The starting design was a nanobody modelled against a mobile element protein from Leuconostoc, lying across a mostly helical surface and using both its CDRs and its framework.

Target: MSKYSNEFKLMVVKEWLSGQNSLPELVKKYAINNDHAIREWRDEYLVTDSIGSKNHKSYSPEFKMTVLNYLETHSHSEAARHFAVFPSTTIGNWLRSYRIFGYQVGTAMG

Starting nanobody: QVQLVESGGGLVQPGGSLRLSCAASGFTFSRARFNWYRQVPGQGLEWVTSINSDGEIYYADSVKGRFTVSRDNPKSTVSLQMNSLKPEDTGVYYCMAFEGGKPNGPHWGQGTQVTVSS

Modelled complex:
């Protein structure tokens, strides 16, 4: 669970996209842990037109494997944006589950 | 089924202009938001601009005032007018579409090359 509300995240992202504040200014202004979080919130908004969407929180094992294979040549952030899987820690959880359980990933972790 | 096809790339001198097109099919165009991204050599994929289904537009700081995005719902196309081009605008430009509320995620085009060089 994020310590920031979805409404707050959207407000911060819109301030950045409007050009009102630079990313370092936003980190300082709102005392946010680091700029990586704001970049991910922006990616989610730019890709999905929303932050914190609850749609389709259950993914097929085949889809999860497609995403994990993409990580062989791309970062977690790139995969999150490419497949619209937010937050990117979801992909990290799938990778950890795969390493522990192998091809049973779809049944063990969401 | 879903297709996004970018066109309009090419070689242009610094200061020149290009107009990119993204032709879309296989989904409800008017309900989708669109993004342009570019793959700059030696860098990751960079966001350039967005246009939402309601017409809200955002630009990256590096292209504000030089690039203009538009959509033509009847023709199912998104266009990117690129003026005052600089060598740092060189890259492969990708169109991406997302139709909210659908399980099939974002759709990506194959890209069109833009080269800004004398």
């Amino acid at each position: 669970m994020s310590k920031y509300s979805n409404e707050f995240k959207l407000m911060v992202v819109k301030e950045w996209l409007s050009g009102q504040n630079s990313l370092p200014e936003l980190v300082k202004k709102y005392a946010i842990n680091n700029d990586h979080a704001i970049r991910e919130w922006r990616d989610e908004y730019l890709v999905t037109d929303s932050i914190g969407s609850k749609n389709h929180k259950s993914y097929s094992p085949e889809f999860k494997m497609t995403v994990l294979n993409y990580l062989e040549t791309h970062s977690h952030s790139e995969a999150a944006r490419h497949f619209a899987v937010f937050p990117s820690t979801t992909i990290g959880n799938w990778l950890r589950s795969y390493r522990i359980f192998g091809y049973q990933v779809g049944t063990a972790m969401g | 089924q879903v297709q996004l096809v970018e066109s309009g790339g090419g070689l242009v001198q610094p200061g020149g202009s290009l107009r990119l097109s993204c032709a879309a099919s296989g989904f409800t165009f008017s309900r989708a938001r669109f993004n342009w991204y570019r793959q700059v050599p030696g860098q990751g994929l960079e966001w350039v601009t967005s246009i939402n289904s309601d017409g809200e537009i955002y630009y990256a700081d590096s292209v504000k005032g030089r690039f203009t995005v538009s959509r033509d719902n009847p023709k199912s196309t998104v266009s990117l007018q690129m003026n005052s081009l600089k060598p740092e605008d060189t890259g492969v430009y990708y169109c991406m579409a997302f139709e909210g509320g659908k399980p099939n995620g974002p759709h990506w085009g194959q890209g069109t090359q833009v080269t800004v060089s004398s």

Numbering is sequential along each chain rather than by an antibody scheme. The structures are computed, and every change in binding is a model's estimate, not a measurement.

In CDR1, R33 and N35 hydrogen-bonded to the target's backbone around L46, with R33 also forming a salt bridge to target D49. Binder W47 and Y58 covered target L17, while M96 and F98 in CDR3 rested on target V47. Framework residues Y37, L45 and W108 met target R81 and H82. Each variant was compared with its parent, the best design up to that point.

The first variant combined F98W and P106E in CDR3, where F98 had leaned on target V47 and T48, and P106 on target F83 and A84. It ranked far worse, and the model could not place it confidently. Extra bulk or a charge beside these largely nonpolar residues could be responsible.

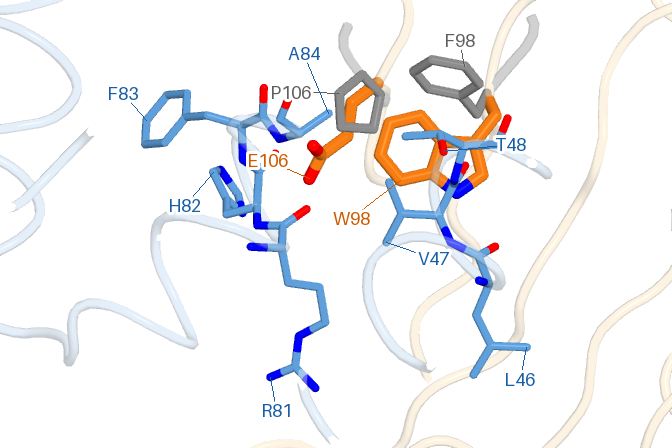
F98W and P106E overlaid on the parent's pose near target V47, T48, F83 and A84, with old side chains gray, new ones orange and target residues blue. Only one of the repeated predictions is pictured each time, with dashes for its possible hydrogen bonds; the text goes by what most predictions agree on, which may be fewer bonds.

Next came R33D and Y58F. R33 had bonded to the backbone of target Y45 and L46 and paired with D49, while Y58 lay against target L17 and Y45. Predicted affinity fell steeply, leaving no reliable pose. An aspartate facing D49 would plausibly be repelled, though the lost tyrosine hydroxyl may also have mattered.

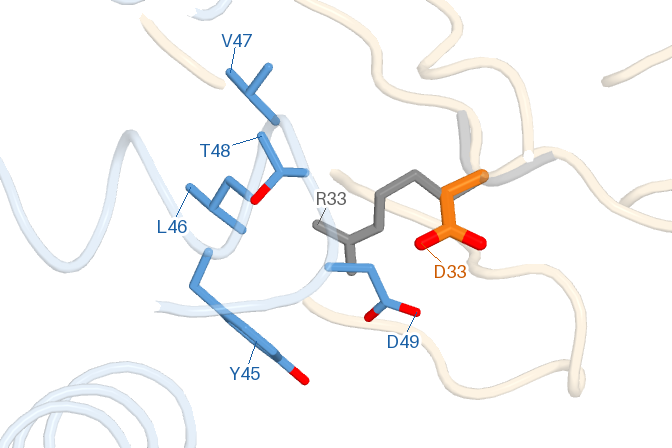
R33D overlaid on the parent's pose beside target Y45, L46 and D49.

S50E and P106L replaced a CDR2 serine that only grazed target L46 and the proline against target F83 and A84. The pair was predicted to diminish binding greatly. With no dependable structure, I can only suspect that acid was unwelcome near target D49 or that leucine crowded its site.

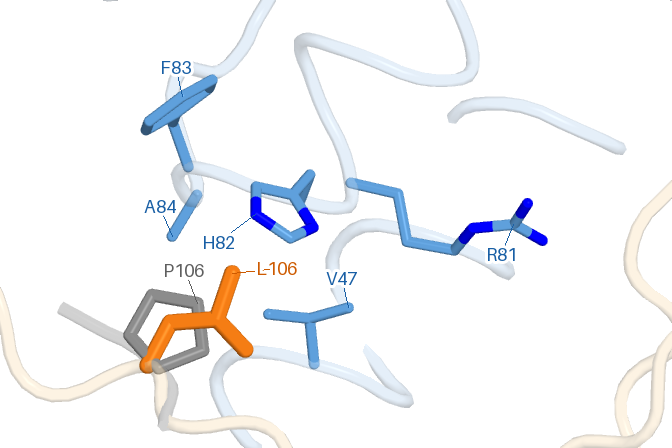
P106L overlaid on the parent's pose near target F83 and A84.

N52S and Y58W changed the asparagine hydrogen-bonded to target D49 and the tyrosine on target L17 and Y45. This variant ranked better and became the parent. W58 kept both neighbors and reached target S18, while binder E56 gained a hydrogen bond to target Y45. S52 made no lasting contact, and R33 lost its bond to the Y45 backbone. The broader ring seems the likelier source of the gain, although the mutations were not separated.

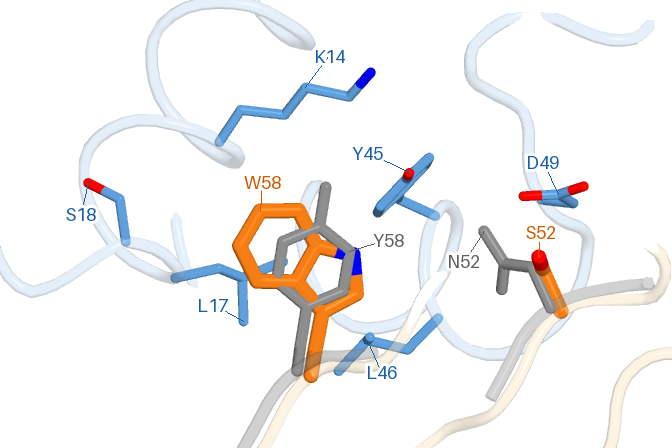
Y58W and N52S with target L17, S18, Y45 and D49.

On that background, S50I, W58I and F98T altered the serine near target L46, the tryptophan over target L17, S18 and Y45, and the phenylalanine on target V47, T48 and A84. Predicted affinity dropped sharply, and the placement was uncertain. Short branched side chains probably could not cover what the rings had.

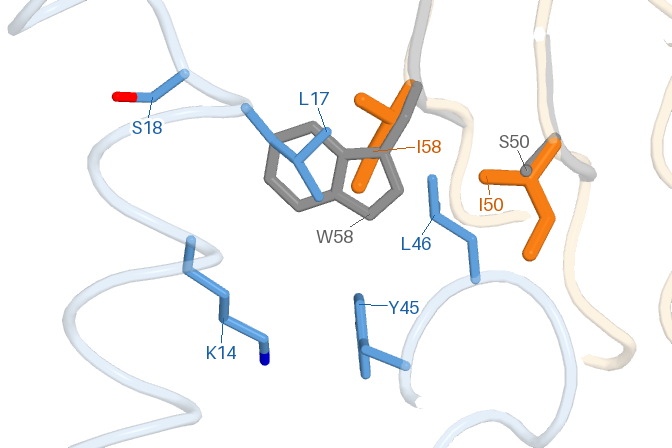
W58I and S50I overlaid on the parent's pose near target L17, Y45 and L46.

W58Q exchanged the same tryptophan for a polar amide, alongside K102R at a CDR3 position with no consistent target contact. The result ranked much worse and had no trustworthy pose. Since K102 had contributed little visible contact, losing the ring over target L17 is the more natural explanation.

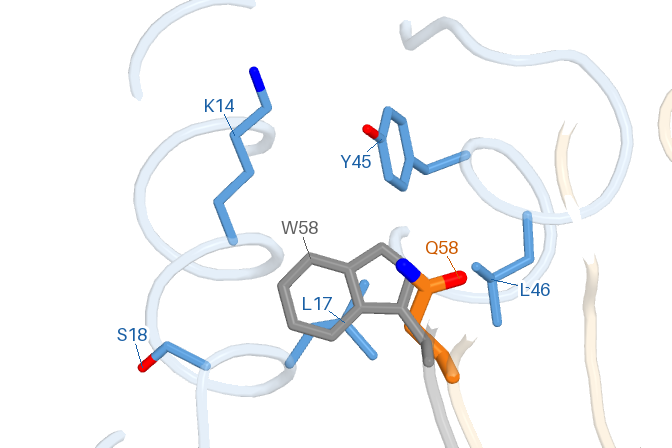
W58Q beside target L17, S18 and Y45.

Another variant carried W58V, M96I and F98N, changing both of those aromatic residues and a methionine that brushed target V47. It was predicted to diminish binding heavily, and the model settled on no clear arrangement. Less nonpolar cover over target L17 and V47 may explain that.

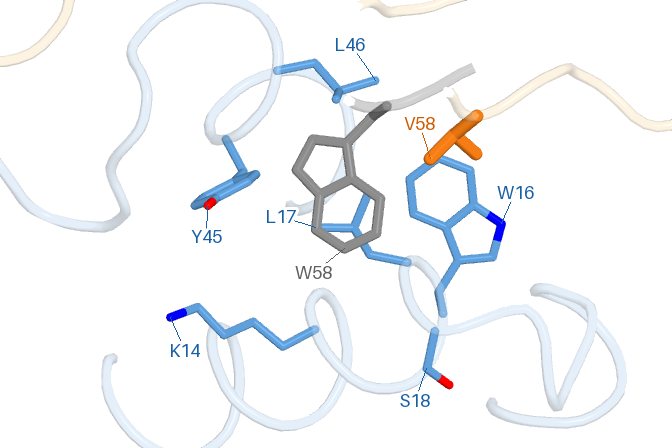
W58V beside target L17, S18 and Y45.

S50R, S53T and P103E followed. Binder S50 had skimmed target L46, and the other two positions had no regular partner. Predicted affinity rose, and all three were carried forward. R50 lay along target Y45 and L46, hydrogen-bonded to their backbone and the Y45 side chain, and formed a salt bridge with D49. R33 picked up target T48 and the V47 backbone, while E56 lost target Y45 and F98 lost T48. T53 and E103 stayed clear of the target, so the likely driver was a long cation reaching backbone carbonyls and a nearby acid.

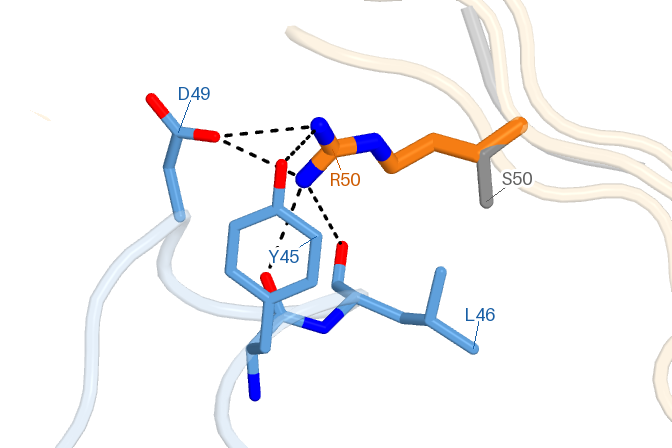
S50R with target Y45, L46 and D49.

R50K then changed that arginine, together with P106G at the proline resting on target F83 and A84. The combination was predicted to boost binding and became the parent. K50 retained the backbone bonds and salt bridge, and G106 made a backbone-to-backbone hydrogen bond with target F83. W58 extended to target K14, N35 settled against target L46 and E56 regained target Y45, although R33 and binder L45 each lost a backbone-mediated bond. Glycine supplies the amide hydrogen that proline lacks, and lysine may fit more compactly, so either could have helped.

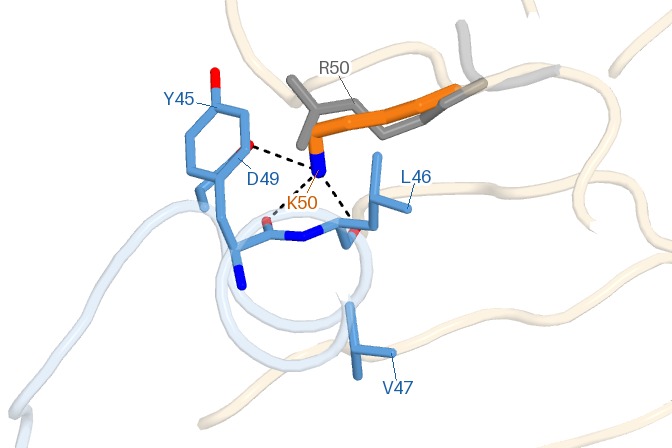
R50K with target Y45, L46 and D49.

R33S and N104M replaced the arginine touching target T48 and paired with D49, and an asparagine at the edge of target K57. Predicted affinity hardly moved, so the parent was kept. S33 bonded to the backbone of target V47, binder T53 took up hydrogen bonds to D49, and M104 lightly met target F63 and F83. The R33 salt bridge appeared dispensable here, perhaps because K50 and T53 could satisfy D49.

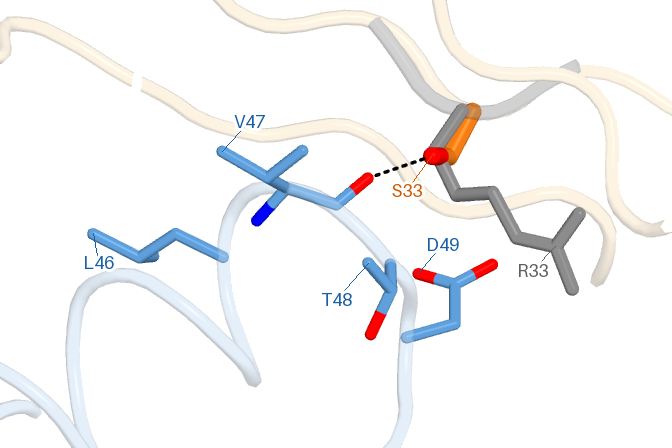
R33S near target V47, T48 and D49.

F98R and K102Y came next. F98 had covered target V47, T48 and A84, and in this parent K102 lay against target K57 and bonded to it through its own backbone. The variant ranked far worse, with a shifted pose. Y102 hydrogen-bonded to target E44 and S50, and R98 to the backbone of target H82. However, binder L45 left target R81, G106 traded its bond from target F83 to H82, and W108 lost the H82 backbone. The new contacts apparently did not make up for disturbing that side of the interface.

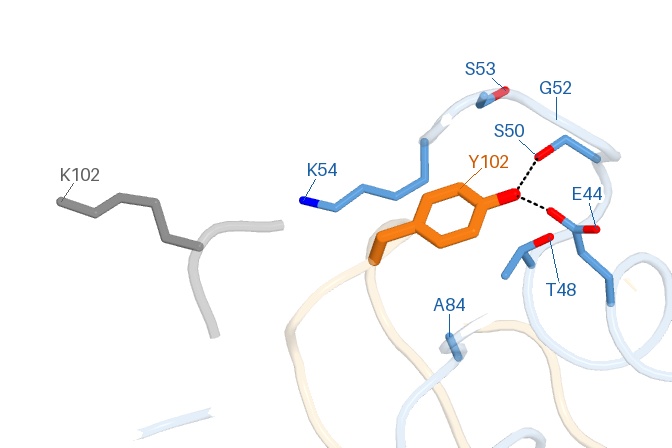
K102Y near target E44, T48, S50 and K54, with the parent overlaid on the variant's pose.

K102D and N104S changed the two CDR3 residues beside target K57. The ranking was essentially unchanged, and neither was kept. D102 found no stable partner despite the nearby positive charge, and S104 still only brushed K57, suggesting that this contact was peripheral.

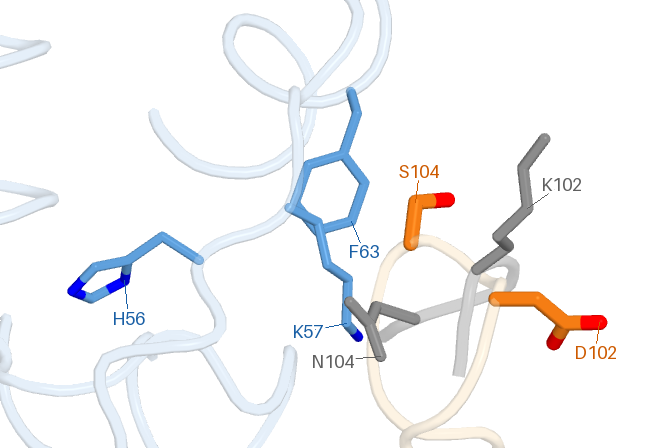
K102D and N104S near target H56, K57 and F63.

K102D was also combined with N35Y and G106Y. Besides the K57 contact, these affected the asparagine bonded to the backbone of target L46 and the glycine bonded to target F83. Predicted affinity plunged, and no convincing pose emerged. Because K102D had been tolerated, suspicion falls on the tyrosines, both placed where small residues had closely approached the target's backbone.

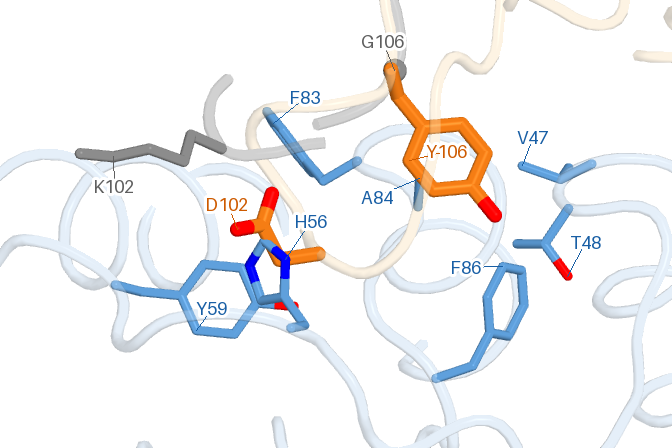
G106Y and K102D overlaid on the parent's pose near target H56, F83 and A84.

R33F, W58V and G101Y altered the arginine at target D49, the tryptophan spanning target K14, L17, S18 and Y45, and a glycine without a steady partner. Together they ranked far below the parent and could not be placed reliably. This fits a need for a large ring at 58, though either new aromatic might also have interfered.

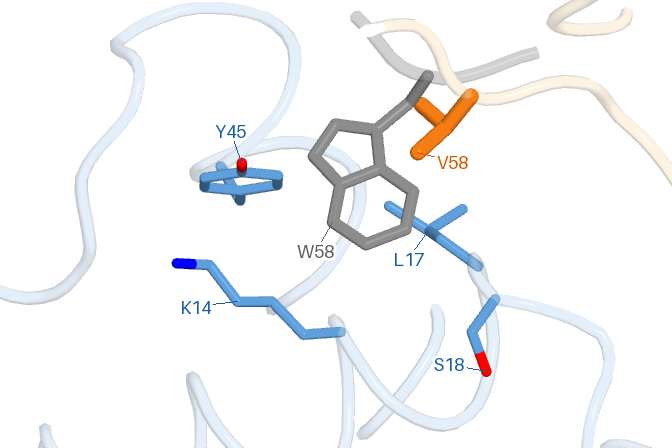
W58V beside target K14, L17, S18 and Y45.

K50N and W58N put asparagine in place of both the lysine engaging target Y45, L46 and D49 and that same tryptophan. Binding was predicted to diminish drastically, with no well-defined pose. Asparagine presumably lacked the reach and charge of one and the surface of the other.

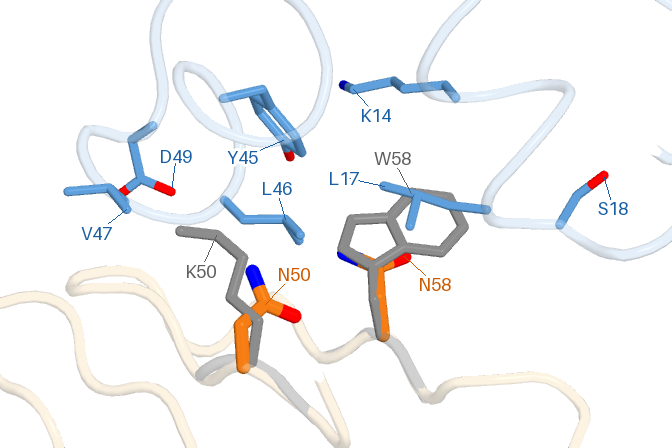
W58N and K50N overlaid on the parent's pose near target L17, Y45, L46 and D49.

K50S and W58Y restored the starting residues at those two sites, while F98R replaced the ring on target V47, T48 and A84. Predicted affinity fell a long way. S50 merely grazed target L46, Y58 retained only target L17, and R98 lay against V47 and T48. R33 slipped off target T48 and D49, and binder K64 lost its bond to the L17 backbone. Undoing the CDR2 contacts probably cost much, but F98R may share the blame.

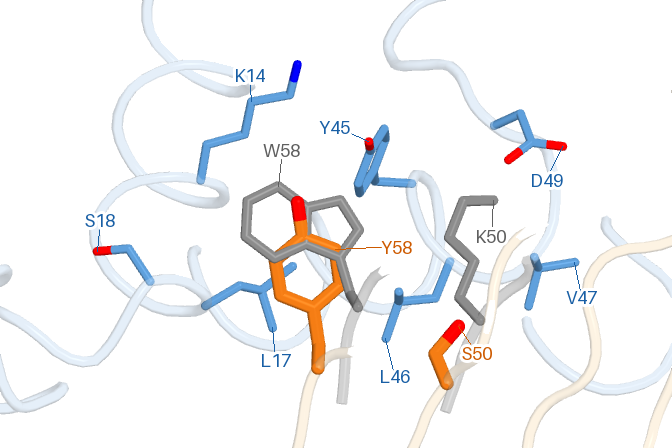
W58Y and K50S with target L17, Y45, L46 and D49.

S52Y, F98H and K102R changed a serine just touching target D49, the phenylalanine over target V47, and the lysine at target K57. This variant ranked much worse, and its pose was unresolved. A more polar ring at 98 or crowding at 52 is possible, but there were no contacts to settle it.

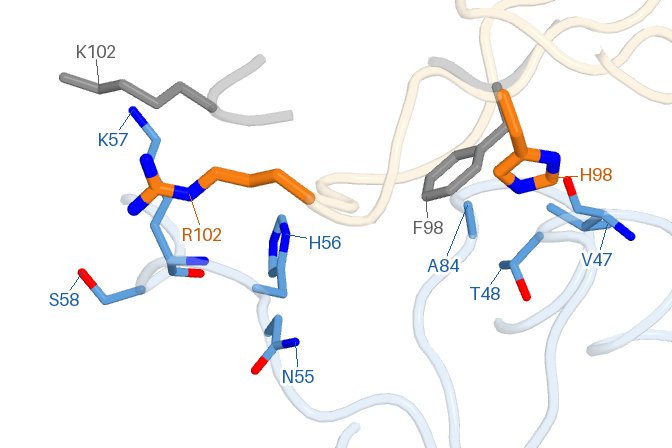
F98H and K102R overlaid on the parent's pose near target V47, T48 and K57.

The best design was therefore the one produced by R50K and P106G. It carried S50K, N52S, S53T, Y58W, P103E and P106G relative to the start, ranked far better than that design, and had a confidently predicted interface.

Final nanobody: QVQLVESGGGLVQPGGSLRLSCAASGFTFSRARFNWYRQVPGQGLEWVTKISTDGEIWYADSVKGRFTVSRDNPKSTVSLQMNSLKPEDTGVYYCMAFEGGKENGGHWGQGTQVTVSS

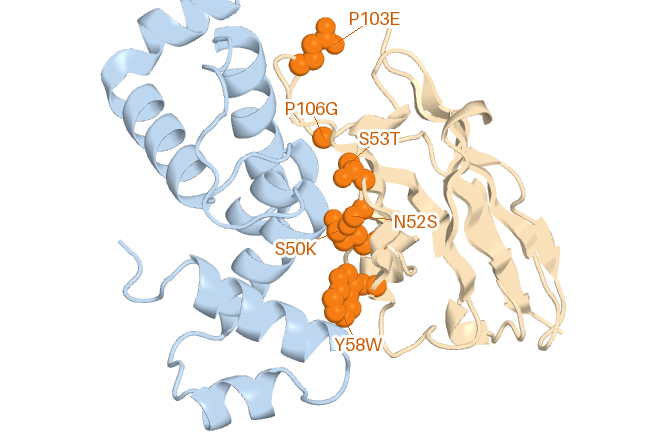
The whole final complex, with the target pale blue, the binder pale orange and side chains that differ from the start as orange spheres.

For this target, the predictions favored a broad aromatic at binder position 58, preferably tryptophan, over target K14, L17, S18 and Y45. They favored a long cation at 50, lysine in the best design, to reach the backbone of target Y45 and L46 and pair with D49. Phenylalanine at 98 covered target V47, and glycine at 106 allowed a backbone bond to target F83. Binder N35 and W47 around target L46, and Y37, L45 and W108 at target R81 and H82, persisted in the best design, though none was tested alone. Positions 33, 102 and 104 tolerated some substitutions.

The predictions argued against acids near target D49, nonaromatic residues at 58, replacing F98, and larger side chains at 35 or 106. All of these were tried in combination with other mutations, so the patterns are firmer than the verdict on any single substitution.